Client: The target is a restriction endonuclease from Methanobrevibacter, and the binder is a 79-residue miniprotein.

Target: MTTTKKCLNEWNATVEALGSGKQSILIRSYNTYEDSEFLLYPTHSYANKKIVPDCFRDECKEFVDENLLPERDGEKTLVKYYAKVVKTSEKSKSRIGALNKFHIWTREHVVSHMDNKKPYVWLLRVYKLDTPIMLKRSRGMVWATVNEDVELKGTPVISDKEFKAIEDSI

Starting design: QTPAERLADTVGDFLDPAEDALNHIEAAIEAIEHEGKGVDEGEFKAIKKATEDMQEEYHKLEEAHFQLVQRIKAEKAAQ

In silico complex, binder last:
């Protein structure tokens, strides 16, 4: 039995894109060394940011609208997925556009956070939890700790064949 | 623009770069801990604590800002 209290914080629309297989990567201006499986903790505060309407590609906006906010109850948020970082890759800014099929953001949004910094692509293997659970998290920004140990039992959101193809393309 | 709307804009404009800065500080702490880089133990412990304290205040402000914006939207819809 494998359990964790560790989570990665991410916008709910992105968490649901990962959980539906629509997205399999994150693109950050920093790297990670995390080698454990962790929960995907969906956040809600982004929904009121003025930039958010312009962050997503037009073909993804209906999906984003349908998945803008997570289910919440007070300080707790419904957690539905867990993941593992399978690999990270440093990419040049010129290579970012080729990654559009693996995420829901505009190239412009992705590049706007990379000024003078190196893009890092994080490839995630994502699983849907057998039993979704309402959790609250600690104070961490990128990584945080949830309030109880969670059993990591679930099914991959895309097939091994589909995931291998994505991994080979990155 | 109402005073409440101006406050919401001002706080929102601060939260974006604050989040970015805190994300990068957290990542740097992870890298230092993973790679075992030689840093003064007392200074590193102080940086970790200060970061944790700022993260707590960030989350409090972020939630307060979210509630303020929701209230403004509700008041406009009632007009």
């Amino acid at each position: 039995m494998t359990t964790t209290k560790k989570c990665l914080n991410e916008w709910n629309a992105t968490v649901e894109a990962l959980g539906s297989g629509k997205q399999s990567i994150l693109i950050r201006s920093y790297n990670t060394y995390e080698d454990s499986e962790f929960l995907l903790y969906p956040t809600h505060s982004y929904a009121n940011k003025k930039i958010v309407p312009d962050c997503f590609r037009d073909e993804c906006k209906e999906f984003v609208d349908e998945n803008l906010l997570p289910e919440r109850d007070g300080e707790k948020t419904l957690v539905k997925y867990y993941a593992k970082v399978v690999k990270t890759s440093e990419k040049s800014k010129s290579r970012i556009g080729a990654l559009n099929k693996f995420h829901i953001w505009t190239r412009e949004h992705v590049v706007s956070h990379m000024d003078n910094k190196k893009p890092y692509v994080w490839l995630l293997r994502v699983y849907k939890l057998d039993t979704p659970i309402m959790l609250k998290r600690s104070r961490g920004m990128v990584w945080a700790t949830v309030n109880e140990d969670v059993e990591l039992k679930g099914t991959p959101v895309i097939s091994d064949k589909e995931f291998k193809a994505i991994e080979d393309s990155i | 623009q109402t005073p409440a709307e101006r406050l919401a804009d001002t706080v929102g404009d601060f939260l974006d770069p604050a989040e970015d800065a805190l994300n990068h500080i957290e990542a740097a702490i992870e890298a230092i801990e993973h790679e075992g880089k030689g840093v003064d133990e007392g200074e590193f412990k102080a940086i970790k604590k200060a970061t944790e304290d700022m993260q707590e205040e960030y989350h409090k402000l972020e939630e307060a800002h979210f509630q303020l914006v929701q209230r403004i939207k509700a008041e406009k819809a009632a007009q």

How does it sit?

Consultant: The binder's first helix lies against the target's Tyr30, Tyr33 and Met141 to Trp143. Its second also meets Met141, along with Arg139, His44 and Asn48. Every structure and verdict here comes from computer prediction, with no laboratory measurement. Throughout, mutated residues are the binder's and their partners are the target's. Each round builds on the parent, the best design so far.

Client: The first round puts tyrosine in place of Leu22, aspartate in place of Asn23, glutamine in place of Ala27 and phenylalanine in place of Glu63. Leu22 touches Met141, Asn23 meets Tyr30 and Val142, Ala27 meets Tyr30, and Glu63 bonds with His44 and Arg72.

Consultant: The modelled interface deteriorates sharply, leaving no reliable placement. Crowding or the lost salt bridge could contribute, but no single mutation can be blamed.

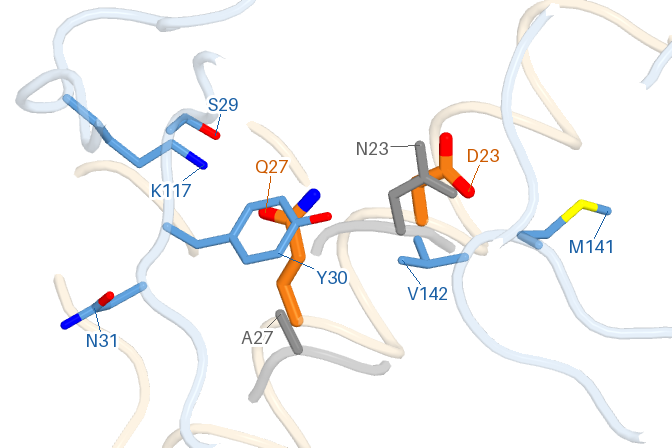
Aspartate at 23 and glutamine at 27 near target Tyr30 and Val142, with old side chains gray, new ones orange and target residues blue. Here and below, any dashes link polar atoms that lie close in one sampled model; only those that persist from model to model count as bonds in the text.

Client: What about alanine in place of Leu22, by Met141, and tryptophan in place of Asn23, by Tyr30 and Val142?

Consultant: That underperforms badly in silico, with no trustworthy docking. Alanine may leave a gap, or tryptophan may not fit.

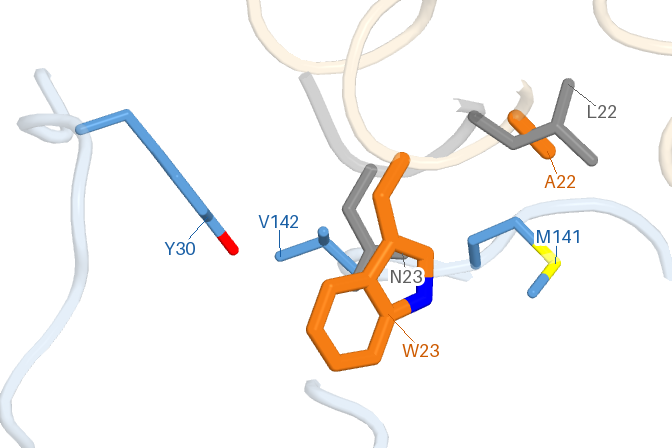
Alanine at 22 and tryptophan at 23 near target Tyr30, Met141 and Val142.

Client: And glutamate in place of Ala27, against Tyr30, with tyrosine in place of Phe66, against His44 and Asn48?

Consultant: The modelled interface holds level. Both keep their partners, and tyrosine adds Ser45. Elsewhere, new hydrogen bonds may offset lost salt bridges.

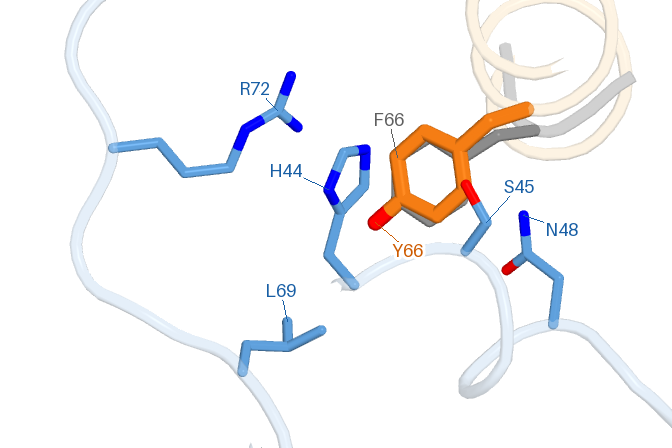
Tyrosine at 66 near target His44, Ser45 and Asn48.

Client: Next is glutamine in place of Glu26, which hydrogen-bonds to the backbone of Met141, Val142 and Trp143, plus asparagine in place of Ala31, which grazes Tyr33.

Consultant: It underperforms severely in silico, and its position becomes uncertain. A carboxylate can accept several backbone hydrogen bonds, which glutamine may mimic poorly, though asparagine could share the blame.

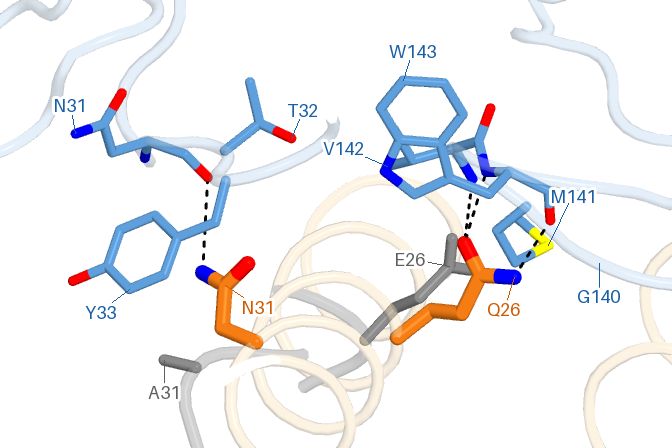
Glutamine at 26 and asparagine at 31 near target Tyr33 and Met141 to Trp143.

Client: Take lysine in place of Glu26, phenylalanine in place of Gln55, glutamate in place of Tyr58 and tyrosine in place of Gln70. Besides Glu26's backbone bonds, Gln55 touches Arg139 and Met141, Tyr58 touches Met141, and Gln70 bonds to Asn48.

Consultant: The modelled interface deteriorates drastically, with no dependable arrangement. Lysine cannot accept those backbone bonds, but it is only one suspect.

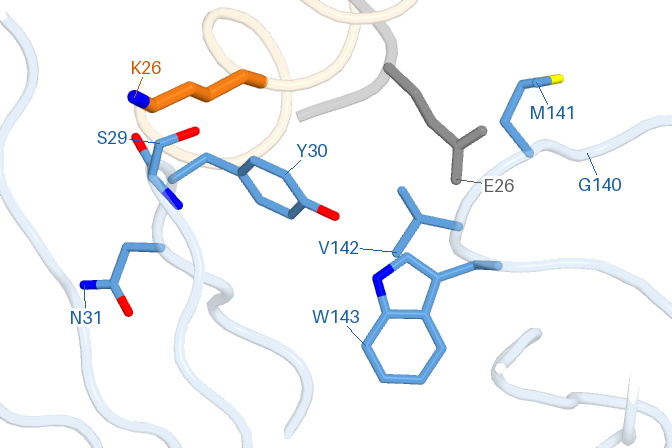
Lysine at 26, overlaid on the parent's pose, near target Met141 to Trp143.

Client: How about isoleucine in place of Ala31, which hardly reaches Tyr33?

Consultant: The modelled interface improves, and this becomes the parent. Isoleucine rests against Tyr33, probably giving the ring a nonpolar surface that alanine is too short to offer.

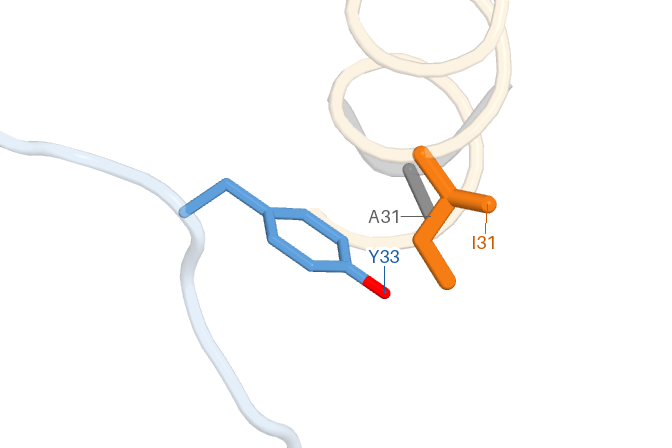
Isoleucine at 31 beside target Tyr33.

Client: Then aspartate in place of Glu62, which leans on Ser45?

Consultant: It ties with the parent in silico. The shorter acid hydrogen-bonds to His44 instead, apparently an even trade.

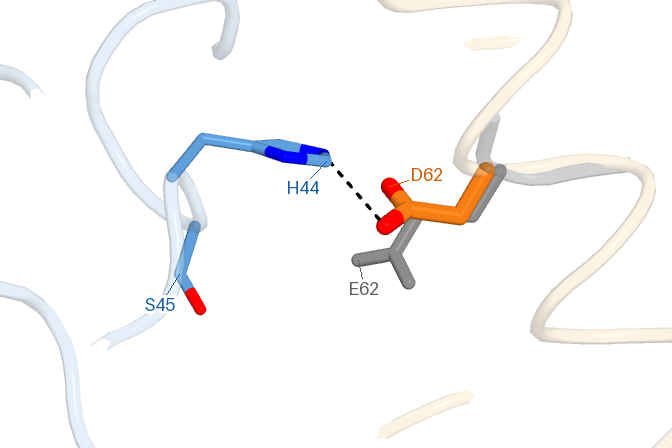
Aspartate at 62 near target His44 and Ser45.

Client: And aspartate in place of Glu62 again, with serine in place of Asp20, which now just brushes Ser29?

Consultant: There is no real change. Aspartate bonds to His44 and serine finds no lasting partner, suggesting Asp20 contributes little.

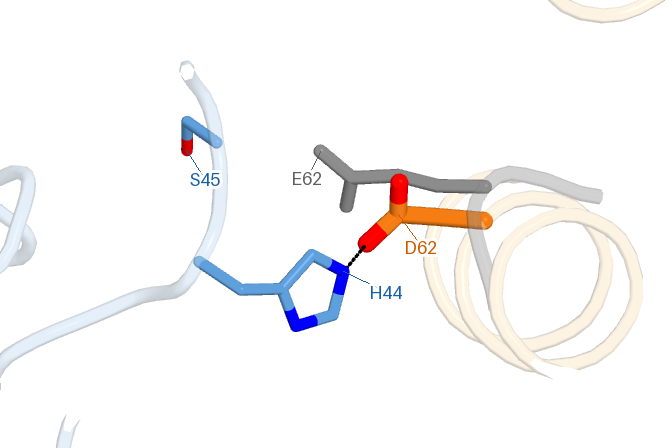
Aspartate at 62 with target His44 and Ser45.

Client: Consider glutamate in place of Asn23, against Tyr30 and Val142, and phenylalanine in place of His59, which bonds to Gly140's backbone.

Consultant: The modelled interface stays about even. Glutamate adds a hydrogen bond to Tyr30, while phenylalanine trades its predecessor's bond for packing on Arg137 and Arg139 to Met141. More contacts need not mean a better design.

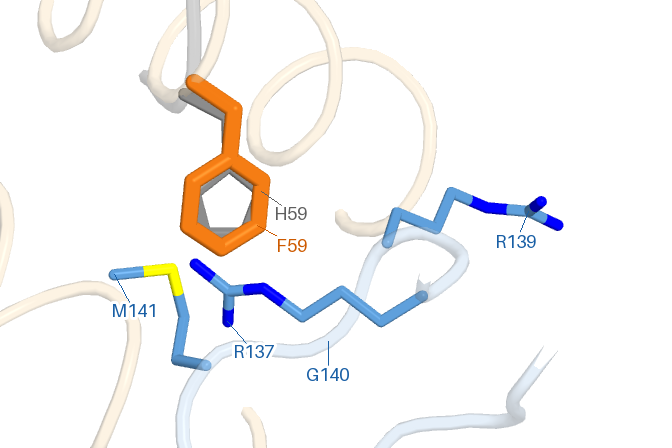
Phenylalanine at 59 near target Arg137 and Arg139 to Met141.

Client: What of tyrosine in place of Glu26, with its bonds to the backbone of Met141 to Trp143?

Consultant: It underperforms in silico. Tyrosine lies against Met141 without those bonds, and the binder's Ile31 loses Tyr33. This lone mutation is the clearest sign that the carboxylate matters.

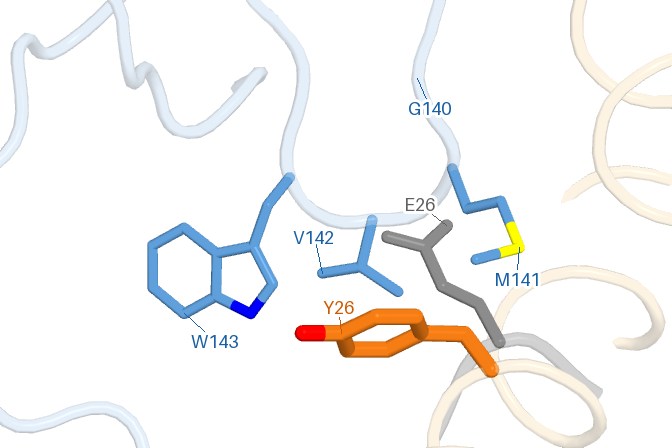
Tyrosine at 26 near target Met141 to Trp143.

Client: Now arginine in place of Glu19, which touches Met141, and arginine in place of Glu30, which bonds to Thr32 and the backbone of Tyr33 and Glu34.

Consultant: The modelled interface deteriorates. Arg19 keeps Met141 but brings positive charge near Lys49, while Arg30 rests on Trp143 without the old bonds. Repulsion, lost bonds or both could be responsible.

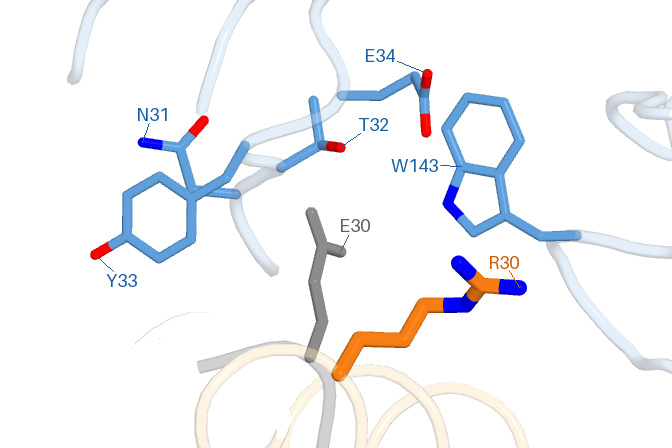
Arginine at 30 near target Thr32, Tyr33, Glu34 and Trp143.

Client: And tryptophan in place of Phe66, which sits against His44 and Asn48?

Consultant: It matches the parent in silico. The larger ring also reaches Ser45 and Leu69, so there seems to be room but no reward.

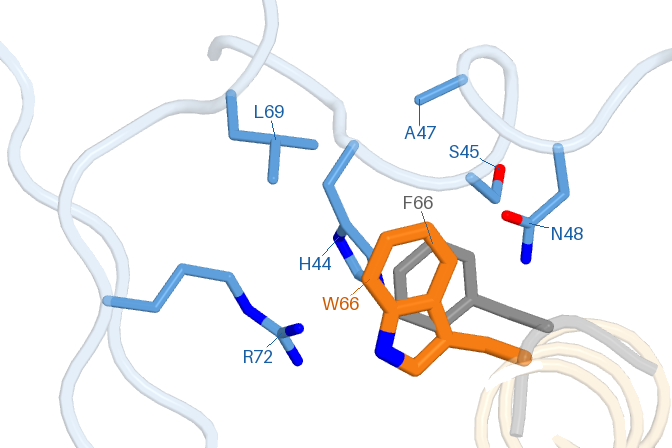
Tryptophan at 66 near target His44, Ser45, Asn48 and Leu69.

Client: Suppose we pair glutamate in place of Asn23, by Tyr30 and Val142, with aspartate in place of Glu62, by Ser45.

Consultant: The pair outperforms the parent in silico and is carried forward. Glu23 keeps its packing and hydrogen-bonds to Tyr30, while Asp62 bonds to Ser45. Each appeared earlier without a gain, so the benefit may need both.

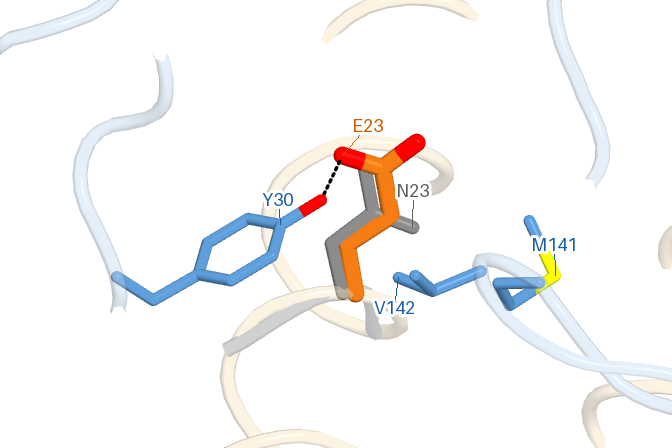
Glutamate at 23 near target Tyr30 and Val142.

Client: What about arginine in place of Ile31, against Tyr33?

Consultant: Here the modelled interface deteriorates. Arginine still touches Tyr33, but the binder shifts and its His24 loses Ser29, Tyr30 and Lys117. In this parent, the longer side chain may unsettle the helix's seating.

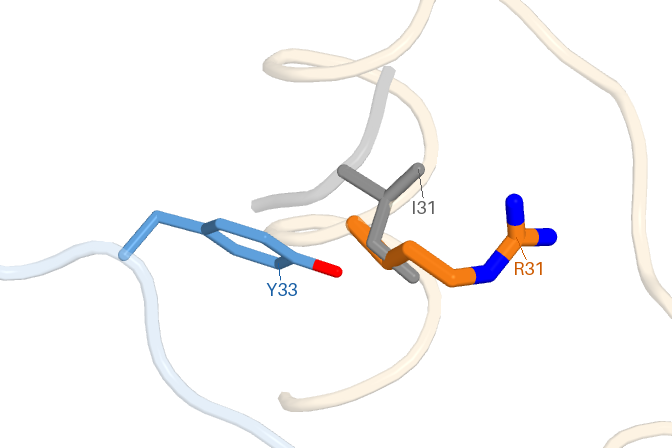
Arginine at 31 beside target Tyr33.

Client: And arginine in place of Ile31 with serine in place of Asp16, which forms a salt bridge with Lys49?

Consultant: This underperforms in silico too. Arginine keeps Tyr33, serine has no stable contact, and the binder again shifts, parting His24 from Ser29 and Tyr30. Since arginine alone underperforms, the salt bridge's worth is unclear.

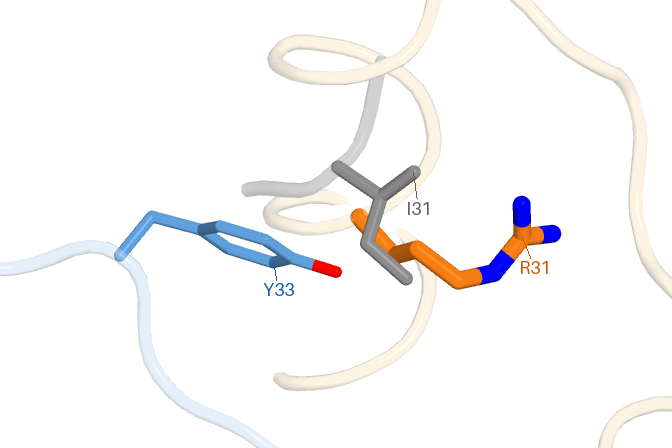
Arginine at 31 with target Tyr33.

Client: How does leucine in place of His24 fare? The histidine bonds to Ser29 and touches Tyr30 and Lys117.

Consultant: The modelled interface is essentially as good as before. Leucine keeps only Lys117, so histidine's hydrogen bond seems dispensable.

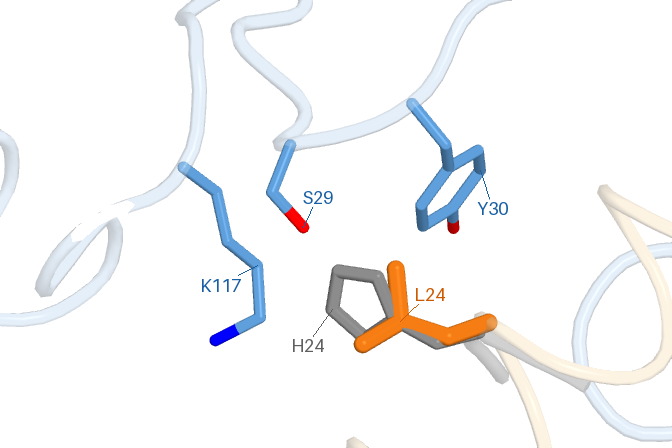
Leucine at 24 near target Ser29, Tyr30 and Lys117.

Client: Then take leucine in place of His24, serine in place of Ala28, arginine in place of Ile31 and serine in place of Glu41. His24 meets Ser29, Tyr30 and Lys117, Ile31 meets Tyr33, and the other two have no regular partner.

Consultant: The modelled interface improves, so all four are kept. Leu24 only skims histidine's partners, Arg31 lies against Tyr33, and neither serine engages the target. The contacts don't explain the gain, and arginine's effect appears to depend on accompanying mutations.

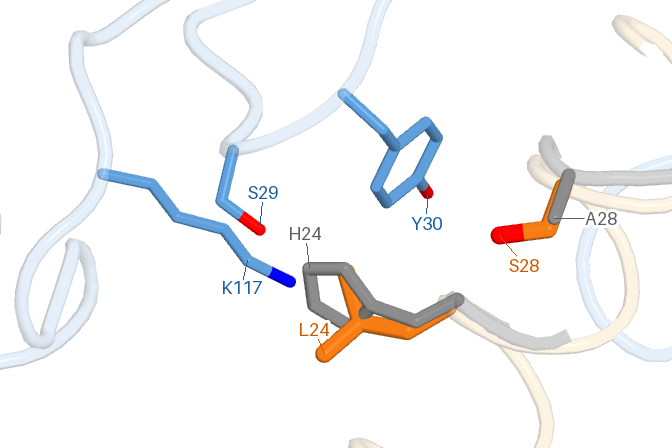
Leucine at 24 and serine at 28 near target Ser29, Tyr30 and Lys117.

Client: Which design is best overall?

Consultant: That one. It far outperforms the start in silico, with a confidently predicted interface, and carries Glu23, Leu24, Ser28, Arg31, Ser41 and Asp62.

Final design: QTPAERLADTVGDFLDPAEDALELIEASIERIEHEGKGVDSGEFKAIKKATEDMQEEYHKLDEAHFQLVQRIKAEKAAQ

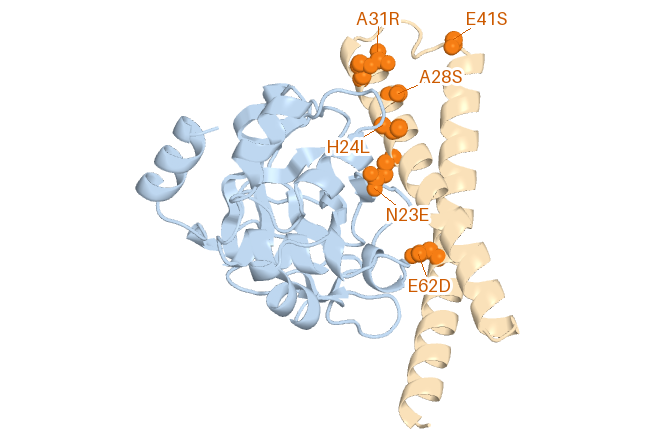
The final complex, with the target pale blue, the binder pale orange and side chains differing from the start as orange spheres.

Client: So what does this target want from a binder?

Consultant: The predictions favor glutamate at binder position 26, bonding to the target's backbone at Met141 to Trp143, and probably glutamate at 30, bonding around Thr32 to Glu34. Position 31 benefits from reaching the target's Tyr33: isoleucine helps by itself, arginine appears in a better design only alongside other changes. Glutamate at 23 and aspartate at 62 are favored together.

The binder's Leu22, Gln55 and Tyr58 cover the target's Met141, though none is tested alone, and all three aromatic rings tried at 66 do about equally well. The predictions argue against replacing Glu26 and, less firmly, against resizing 22 and 23 together or putting positive charge at 19 and 30, where the acids pair with the target's Lys49 and accept its hydrogen bonds.